Substitutions in a minibinder directed against a HEPN domain-containing protein

The target was a HEPN domain-containing protein from Prevotellaceae.

Target sequence: MNSCYANKSDLFIGAAEEINNSTYFYLAVPHSAYYSCFLWMKHLCYSKYGKTENEIKNEVDPTMHGTHEIMAEFIRMRLYDSASKFEEKQRAKEFIAKIGQLKRIRFKADYGEESITITQSMKSIELAKDVLKILKTI

Starting binder sequence: QDIKFADDAKDLKLELLAVEAELEMLEDDLDYFPDDEESAKKYKKAISFWKEIRDKIKQKLEEAEQ

A model of the two together, with the target as the first chain:
């Protein structure tokens, strides 16, 4: 069943590509790309698994706040726990590595003194698409 | 900061979506680290910056649609 989160996720990765190709506002590209991944994680957690935010939090760390970090860890746990083969366990590692790299580009866009280059903008889209591909296997 | 925004409404709407998404994520980051005053100052500064960017894009979008 498609959810509003899955539909919005497609919107935001498309927006990231369009901003990258049609404007000079590269600073916004990592944000749109990362948000797409976050929305797909919401889709999995809320719509597919039928979990509430509190249930996800309790399975990961009940003392934590902030939803996107908690959801990322919940998804990693599910990818790893459902994996029976080496290749499947590697997807969990790839997910965490790539979403981490994407968050680092987002961090640079938020807090760095330098502008995001087109190379970093294109990398953020590539990372997000790789993360989305993994998320869509779930 | 010398940020150039799009000139047409379609692309301005996409830029606005991205900025509003980042404001939501920054507020989530701030909530994640509620008692770390130094991190809270960083997130609040970023939120203030992106709110200014949001307002500039909204103003430009309004002009483009008039």
């Amino acid at each position: 069943m498609n959810s509003c989160y899955a539909n919005k996720s497609d919107l935001f990765i498309g927006a990231a590509e369009e901003i990258n190709n049609s404007t000079y506002f590269y600073l916004a590209v990592p944000h749109s790309a990362y948000y797409s991944c976050f929305l797909w994680m919401k889709h999995l957690c809320y719509s597919k698994y039928g979990k509430t935010e509190n249930e996800i939090k309790n399975e990961v760390d009940p003392t934590m706040h902030g939803t996107h970090e908690i959801m990322a860890e919940f998804i990693r746990m599910r990818l790893y726990d459902s994996a029976s083969k080496f290749e499947e366990k590697q997807r969990a590692k790839e997910f965490i590595a790539k979403i981490g790299q994407l968050k680092r580009i987002r961090f640079k866009a938020d807090y760095g003194e330098e502008s995001i280059t087109i190379t970093q903008s294109m990398k953020s889209i590539e990372l997000a698409k790789d993360v989305l591909k993994i998320l869509k296997t779930i | 900061q010398d940020i150039k925004f799009a000139d047409d409404a379609k692309d301005l709407k996409l830029e606005l979506l991205a900025v509003e998404a980042e404001l939501e994520m920054l507020e989530d980051d701030l909530d994640y680290f509620p008692d770390d005053e130094e991190s809270a100052k960083k997130y609040k500064k970023a939120i203030s910056f992106w709110k200014e960017i949001r307002d500039k894009i909204k103003q430009k979008l309004e002009e483009a649609e008039q």

All structures and binding effects described here are model predictions, and experiments might show otherwise.

The first trial grafted L14Y onto the starting design and loosened its predicted grip on the target. Binder L14, in the first helix, had rested against target A15, E18 and I19. The tyrosine variant could not be placed reliably, so its contacts offered no explanation, and the starting design remained the current lead.

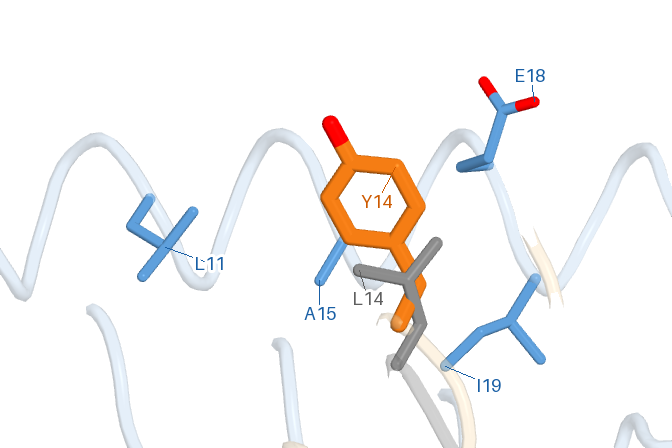
L14Y near target L11, A15, E18 and I19, with the old side chain in gray, the new one in orange and target residues in blue. Throughout, dashed lines are the polar contacts of just the one model drawn; the text counts only contacts that most of the models share.

In the I3G variant, predicted recognition of the target was poorer. Binder I3, in the N-terminal loop, had lain against target F25 and L27. No dependable arrangement emerged with glycine, which presumably left these hydrophobic residues less covered and the loop more flexible.

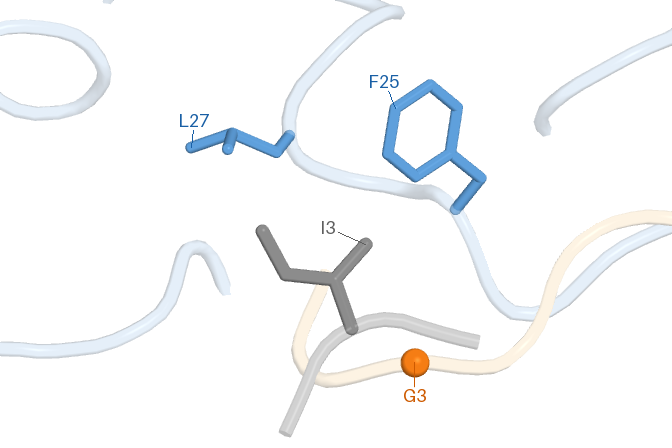
I3G beside target F25 and L27.

The next substitution, A18G, was computed to be strongly unfavorable. Binder A18, in the first helix, had met target A28, and the variant's position on the target was uncertain. Glycine lacks alanine's methyl group and tends to destabilize helices, and this particular sequence may have been unable to absorb those costs.

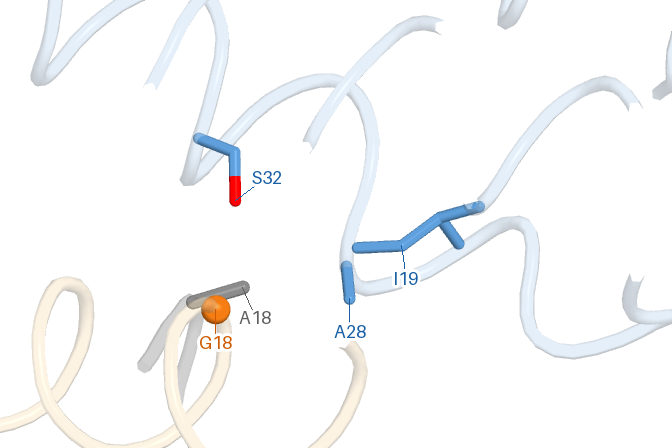
A18G near target I19, A28 and S32.

When introduced together, E22A/M25L/F33W greatly improved predicted binding, and the variant became the current lead. All three positions lay in the first helix. Binder E22 had formed a salt bridge with target R106 but also sat near the like-charged D110; alanine gave up both and kept its contact with target H31. Binder L25 retained methionine's contacts with target Y34, Y35 and H68, exchanging F38 for H31 and R106. Neither residue at binder position 33 touched the target consistently. Relief of repulsion and a better hydrophobic fit may both have helped, but their shares could not be separated.

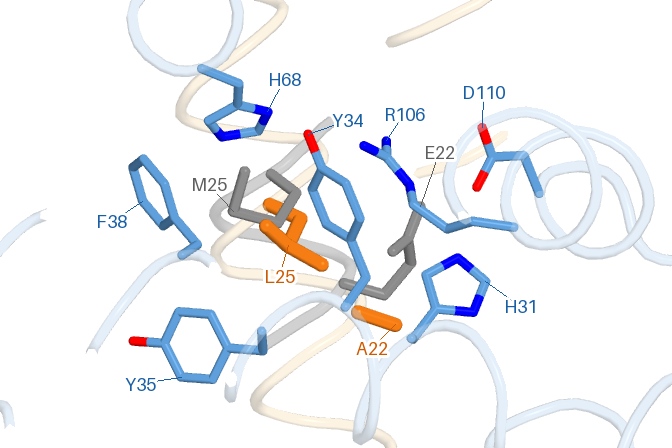
M25L and E22A among target H31, Y34, Y35, F38, H68, R106 and D110.

Grafting A22P onto the current lead sharply weakened its modelled grip. The proline kept alanine's contact with target H31 and added Y35, but binder L25 lost H31, and binder F49 lost target Y111 and G112. Proline cannot donate a backbone hydrogen bond, and it probably distorted the helix at the center of the interface.

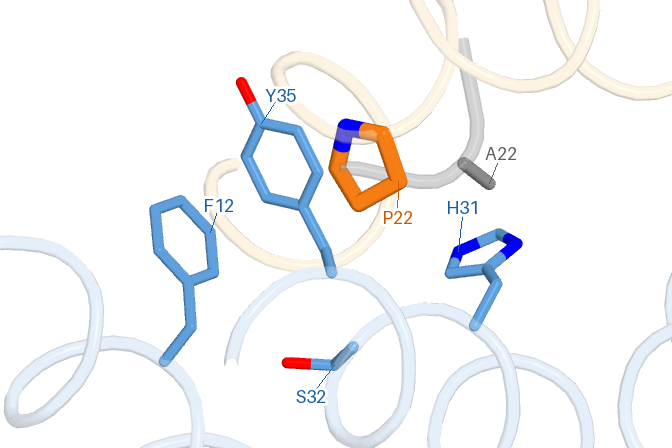
A22P near target F12, H31, S32 and Y35.

L14Y was then tried in the current lead, where predicted recognition was better, and it was carried forward. The tyrosine kept leucine's contacts with target A15 and E18, while target I19 passed to binder E15, and binder L17 reached target A15. The ring may have suited this shallow helical surface once the central packing had changed. The contrast with the first trial showed that a substitution's effect could depend on the surrounding sequence.

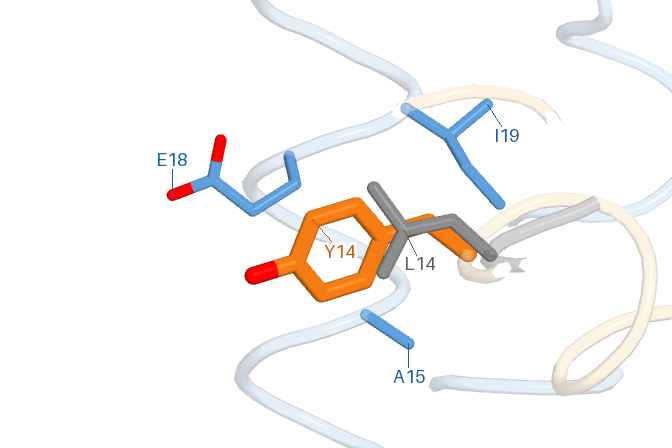
L14Y beside target A15, E18 and I19.

The combination I3M/F5M/F49L was predicted to be highly unfavorable. Binder I3 and F5 had both covered target F25, while F49, in the second helix, had lain against target L27, Y111 and G112. No trustworthy model of the complex resulted. Every replacement was hydrophobic, suggesting that shape also mattered, although no single substitution could be blamed.

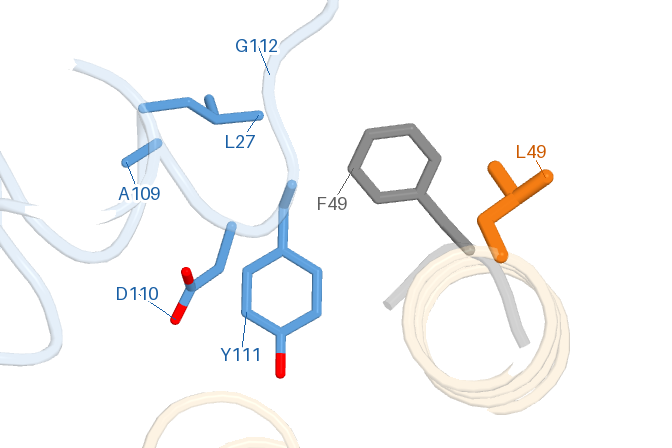
F49L near target L27, A109, D110, Y111 and G112.

Introducing K4F/L25N/K42V severely impaired predicted binding. Binder F4, like the lysine before it, only grazed the target, and binder V42 still met target Y111. Binder N25, however, made only faint contact with target H31, Y34, Y35, H68 and R106, against which leucine had packed. A polar amide probably filled this largely aromatic pocket poorly, though the other substitutions may have contributed.

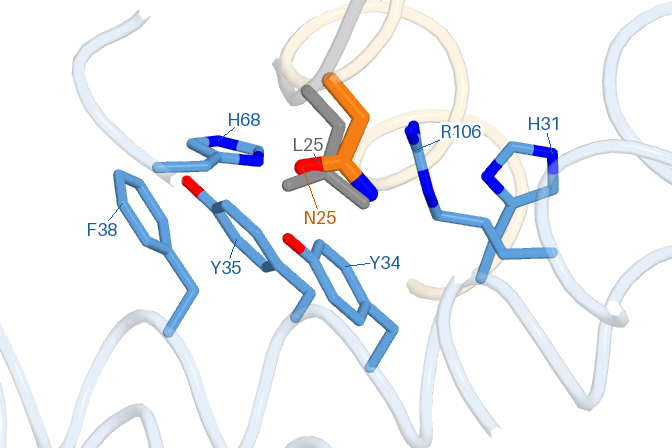
L25N among target H31, Y34, Y35, F38, H68 and R106.

Grafting K42V alone onto the current lead loosened its computed grip, though less than the preceding combination had. Valine preserved this second-helix position's contact with target Y111, but the salt bridge between binder K45 and target E113 disappeared. The β-branched residue, less suited to a helix than lysine, may have shifted its neighbors.

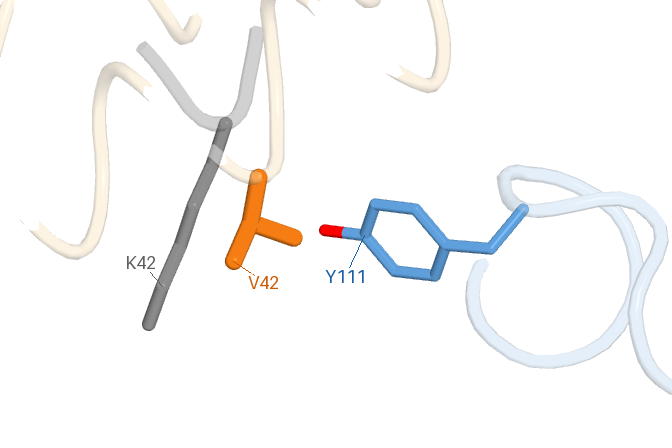
K42V beside target Y111.

A22P was revisited with Y14 now in the binder, and predicted recognition was again much poorer. Proline added target F12 and Y35 to alanine's contact with H31, yet binder A18 lost target A28 and binder L25 lost H31. The added contacts apparently could not compensate for a disturbed helix.

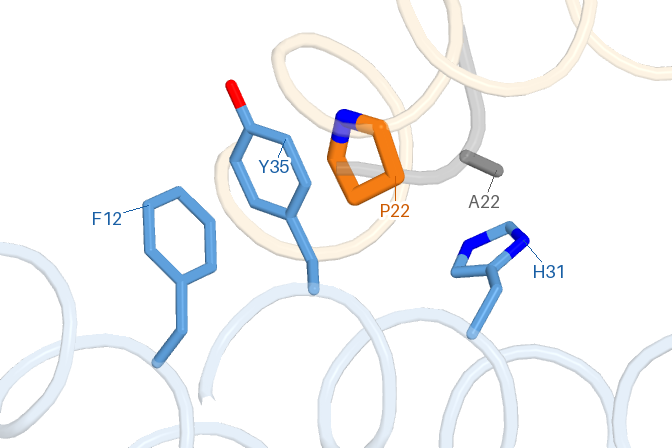
A22P near target F12, H31 and Y35.

L17D/A21W/L25K was strongly unfavorable in the prediction. Along the first helix, binder L17 had covered target L11, F12 and A15, binder A21 had fitted against target F12 and Y35, and binder L25 had occupied the aromatic pocket. The variant could not be positioned with confidence. Charges on hydrophobic surfaces and a bulky ring in a tight space were plausible causes, but none was tested alone.

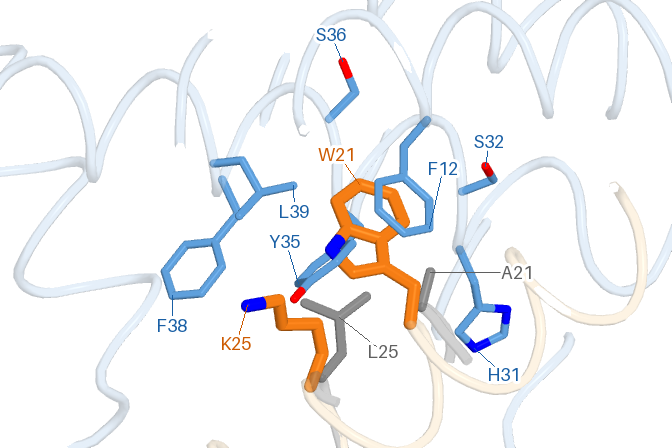
L25K and A21W, with the variant superimposed on the earlier design's pose, near target F12, H31, S32, Y35, S36, F38 and L39.

When introduced into the current lead, F5A greatly impaired modelled binding. Binder F5 had rested on target F25, whereas alanine made no lasting contact, and binder E15 also lost target I19. This loop position appeared to need a hydrophobic side chain long enough to reach the target's ring.

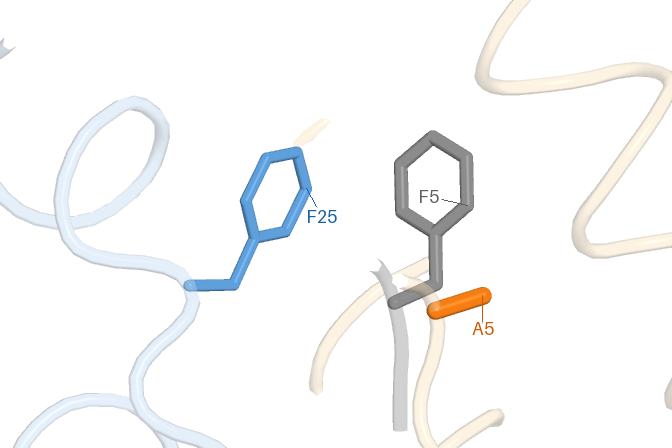
F5A beside target F25.

Grafting D11H/Y14W/E15Q onto the current lead weakened its predicted hold. Binder D11 had lain against target T23, but histidine only brushed S22. Binder W14 added target L11 to tyrosine's contacts with A15 and E18. Binder Q15 retained target F25 but lost I19 and T23, including the hydrogen bond to T23, and binder F5 slipped off F25. Looser packing around this target loop may have outweighed the larger ring's reach, though the substitutions were not separated.

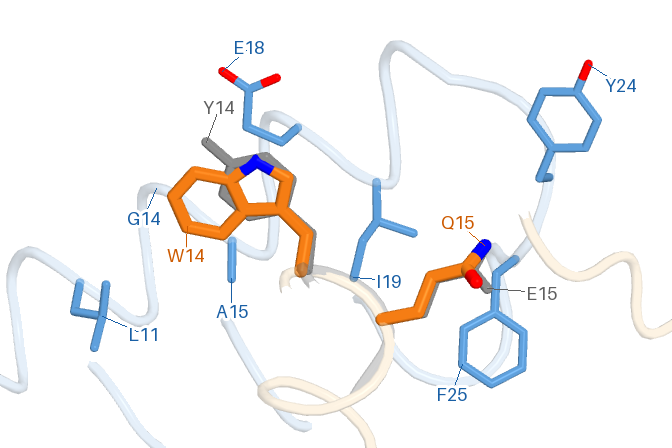
Y14W and E15Q near target L11, A15, E18, I19, Y24 and F25.

In the K4E/F5L/Y32D variant, predicted recognition was better, making it the current lead. Binder E4 settled against target Y24, where lysine had only grazed F25, and binder L5 preserved phenylalanine's contact with F25. Near the end of the first helix, binder Y32 had lain on target H65 and G66; aspartate instead met G66 and T67, hydrogen bonding to both the backbone and side chain of T67. These bonds may have offset its proximity to the like-charged target E69, but the gain belonged to the combination.

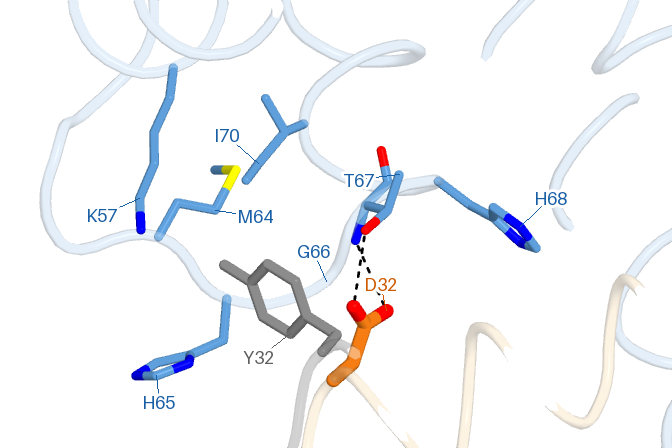
Y32D near target M64, H65, G66, T67 and H68.

K44R had essentially no computed effect and was not retained. Neither lysine nor arginine at this position in the binder's second helix touched the target consistently, and the exchange conserved the positive charge.

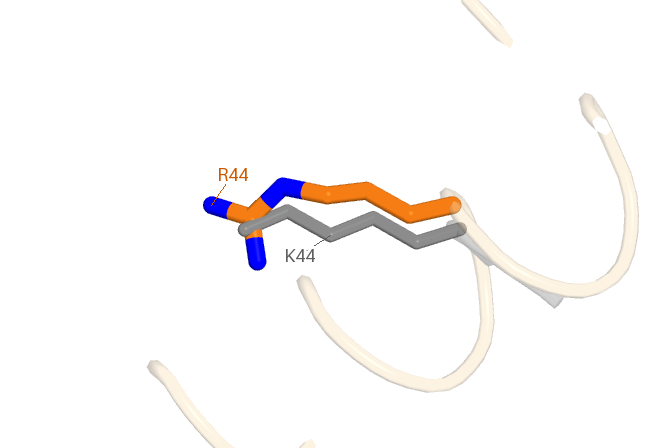
K44R, with no target residue close enough to be drawn.

Introducing D11S/A18G/P34S improved predicted binding, and the variant became the current lead. Binder S11 only skimmed target S22 and T23, where aspartate had packed against T23, and binder position 34 made no steady contact before or after. Binder G18 traded alanine's packing on target A28 for light contact with I19, A28, H31 and S32. Binder A21 gained target H31, and the salt bridge from binder K45 to target E113, lost with the previous lead, returned, although binder E15 lost its hydrogen bond to target T23. Glycine, so costly in the starting design, may here have let the helix settle closer, or its companions may have compensated for it.

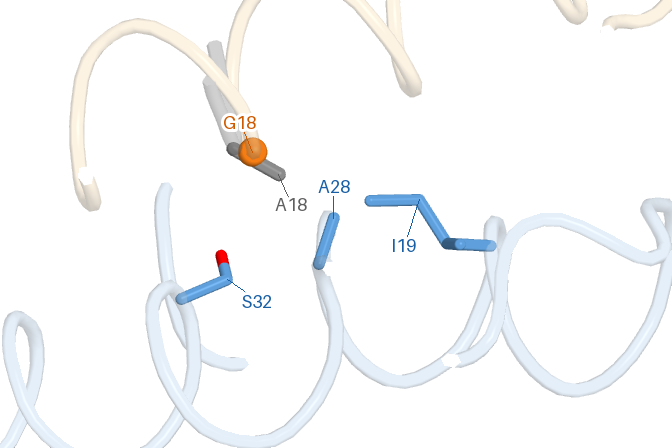
A18G beside target I19, A28 and S32.

Grafting L25E/D32E/F49Y onto the current lead greatly loosened its predicted grip. Binder E25 gained a salt bridge with target R106 and hydrogen bonds to H31 and the Y35 backbone, but lost leucine's contact with H68. Binder E32 kept aspartate's hydrogen bonds while losing its packing on target T67, and binder Y49 retained phenylalanine's partners. Binder K45 again parted from target E113. Burying a carboxylate in the aromatic pocket probably cost more than the new bonds repaid, although that substitution was not isolated.

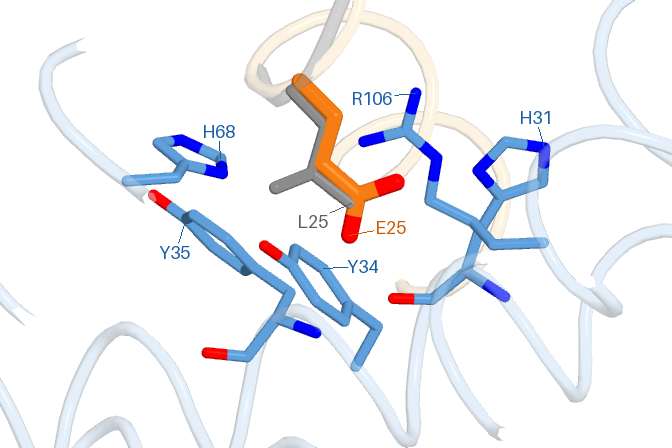
L25E among target H31, Y34, Y35, H68 and R106.

The best design overall was therefore the one completed by D11S/A18G/P34S, which also carried E22A/M25L/F33W, L14Y and K4E/F5L/Y32D. Its interface was modelled with confidence, and its predicted binding was far better than that of the starting design.

Final binder sequence: QDIELADDAKSLKYELLGVEAALELLEDDLDDWSDDEESAKKYKKAISFWKEIRDKIKQKLEEAEQ

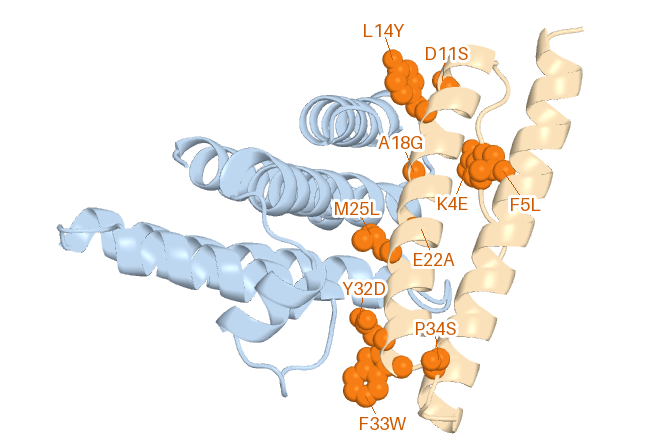
The final complex, with the target in pale blue, the binder in pale orange and side chains that differ from the start as orange spheres.

Taken together, the predictions favored a hydrophobic center with polar contacts at its edges. Leucine at binder position 25 suited the pocket formed by target H31, Y34, Y35, H68 and R106, flanked by alanines at binder positions 21 and 22. Binder L17 covered target L11, F12 and A15. Target F25 and L27 called for substantial hydrophobic side chains, supplied by binder I3, L5, V19, F49, W50 and I53, with F49 and K42 also meeting target Y111. At the edges, the favored design placed binder D32 against target T67, binder D28 against target H68, binder D29 near target R106 and binder K45 near target E113.

The predictions argued against proline at binder position 22, valine at 42 and very small residues at 3 or 5. Polar or charged residues at 25 also appeared unsuitable, although they were tried only in combinations. Tyrosine at 14 and glycine at 18 were favored only in later designs, the glycine only alongside other substitutions, so both depended on the rest of the binder.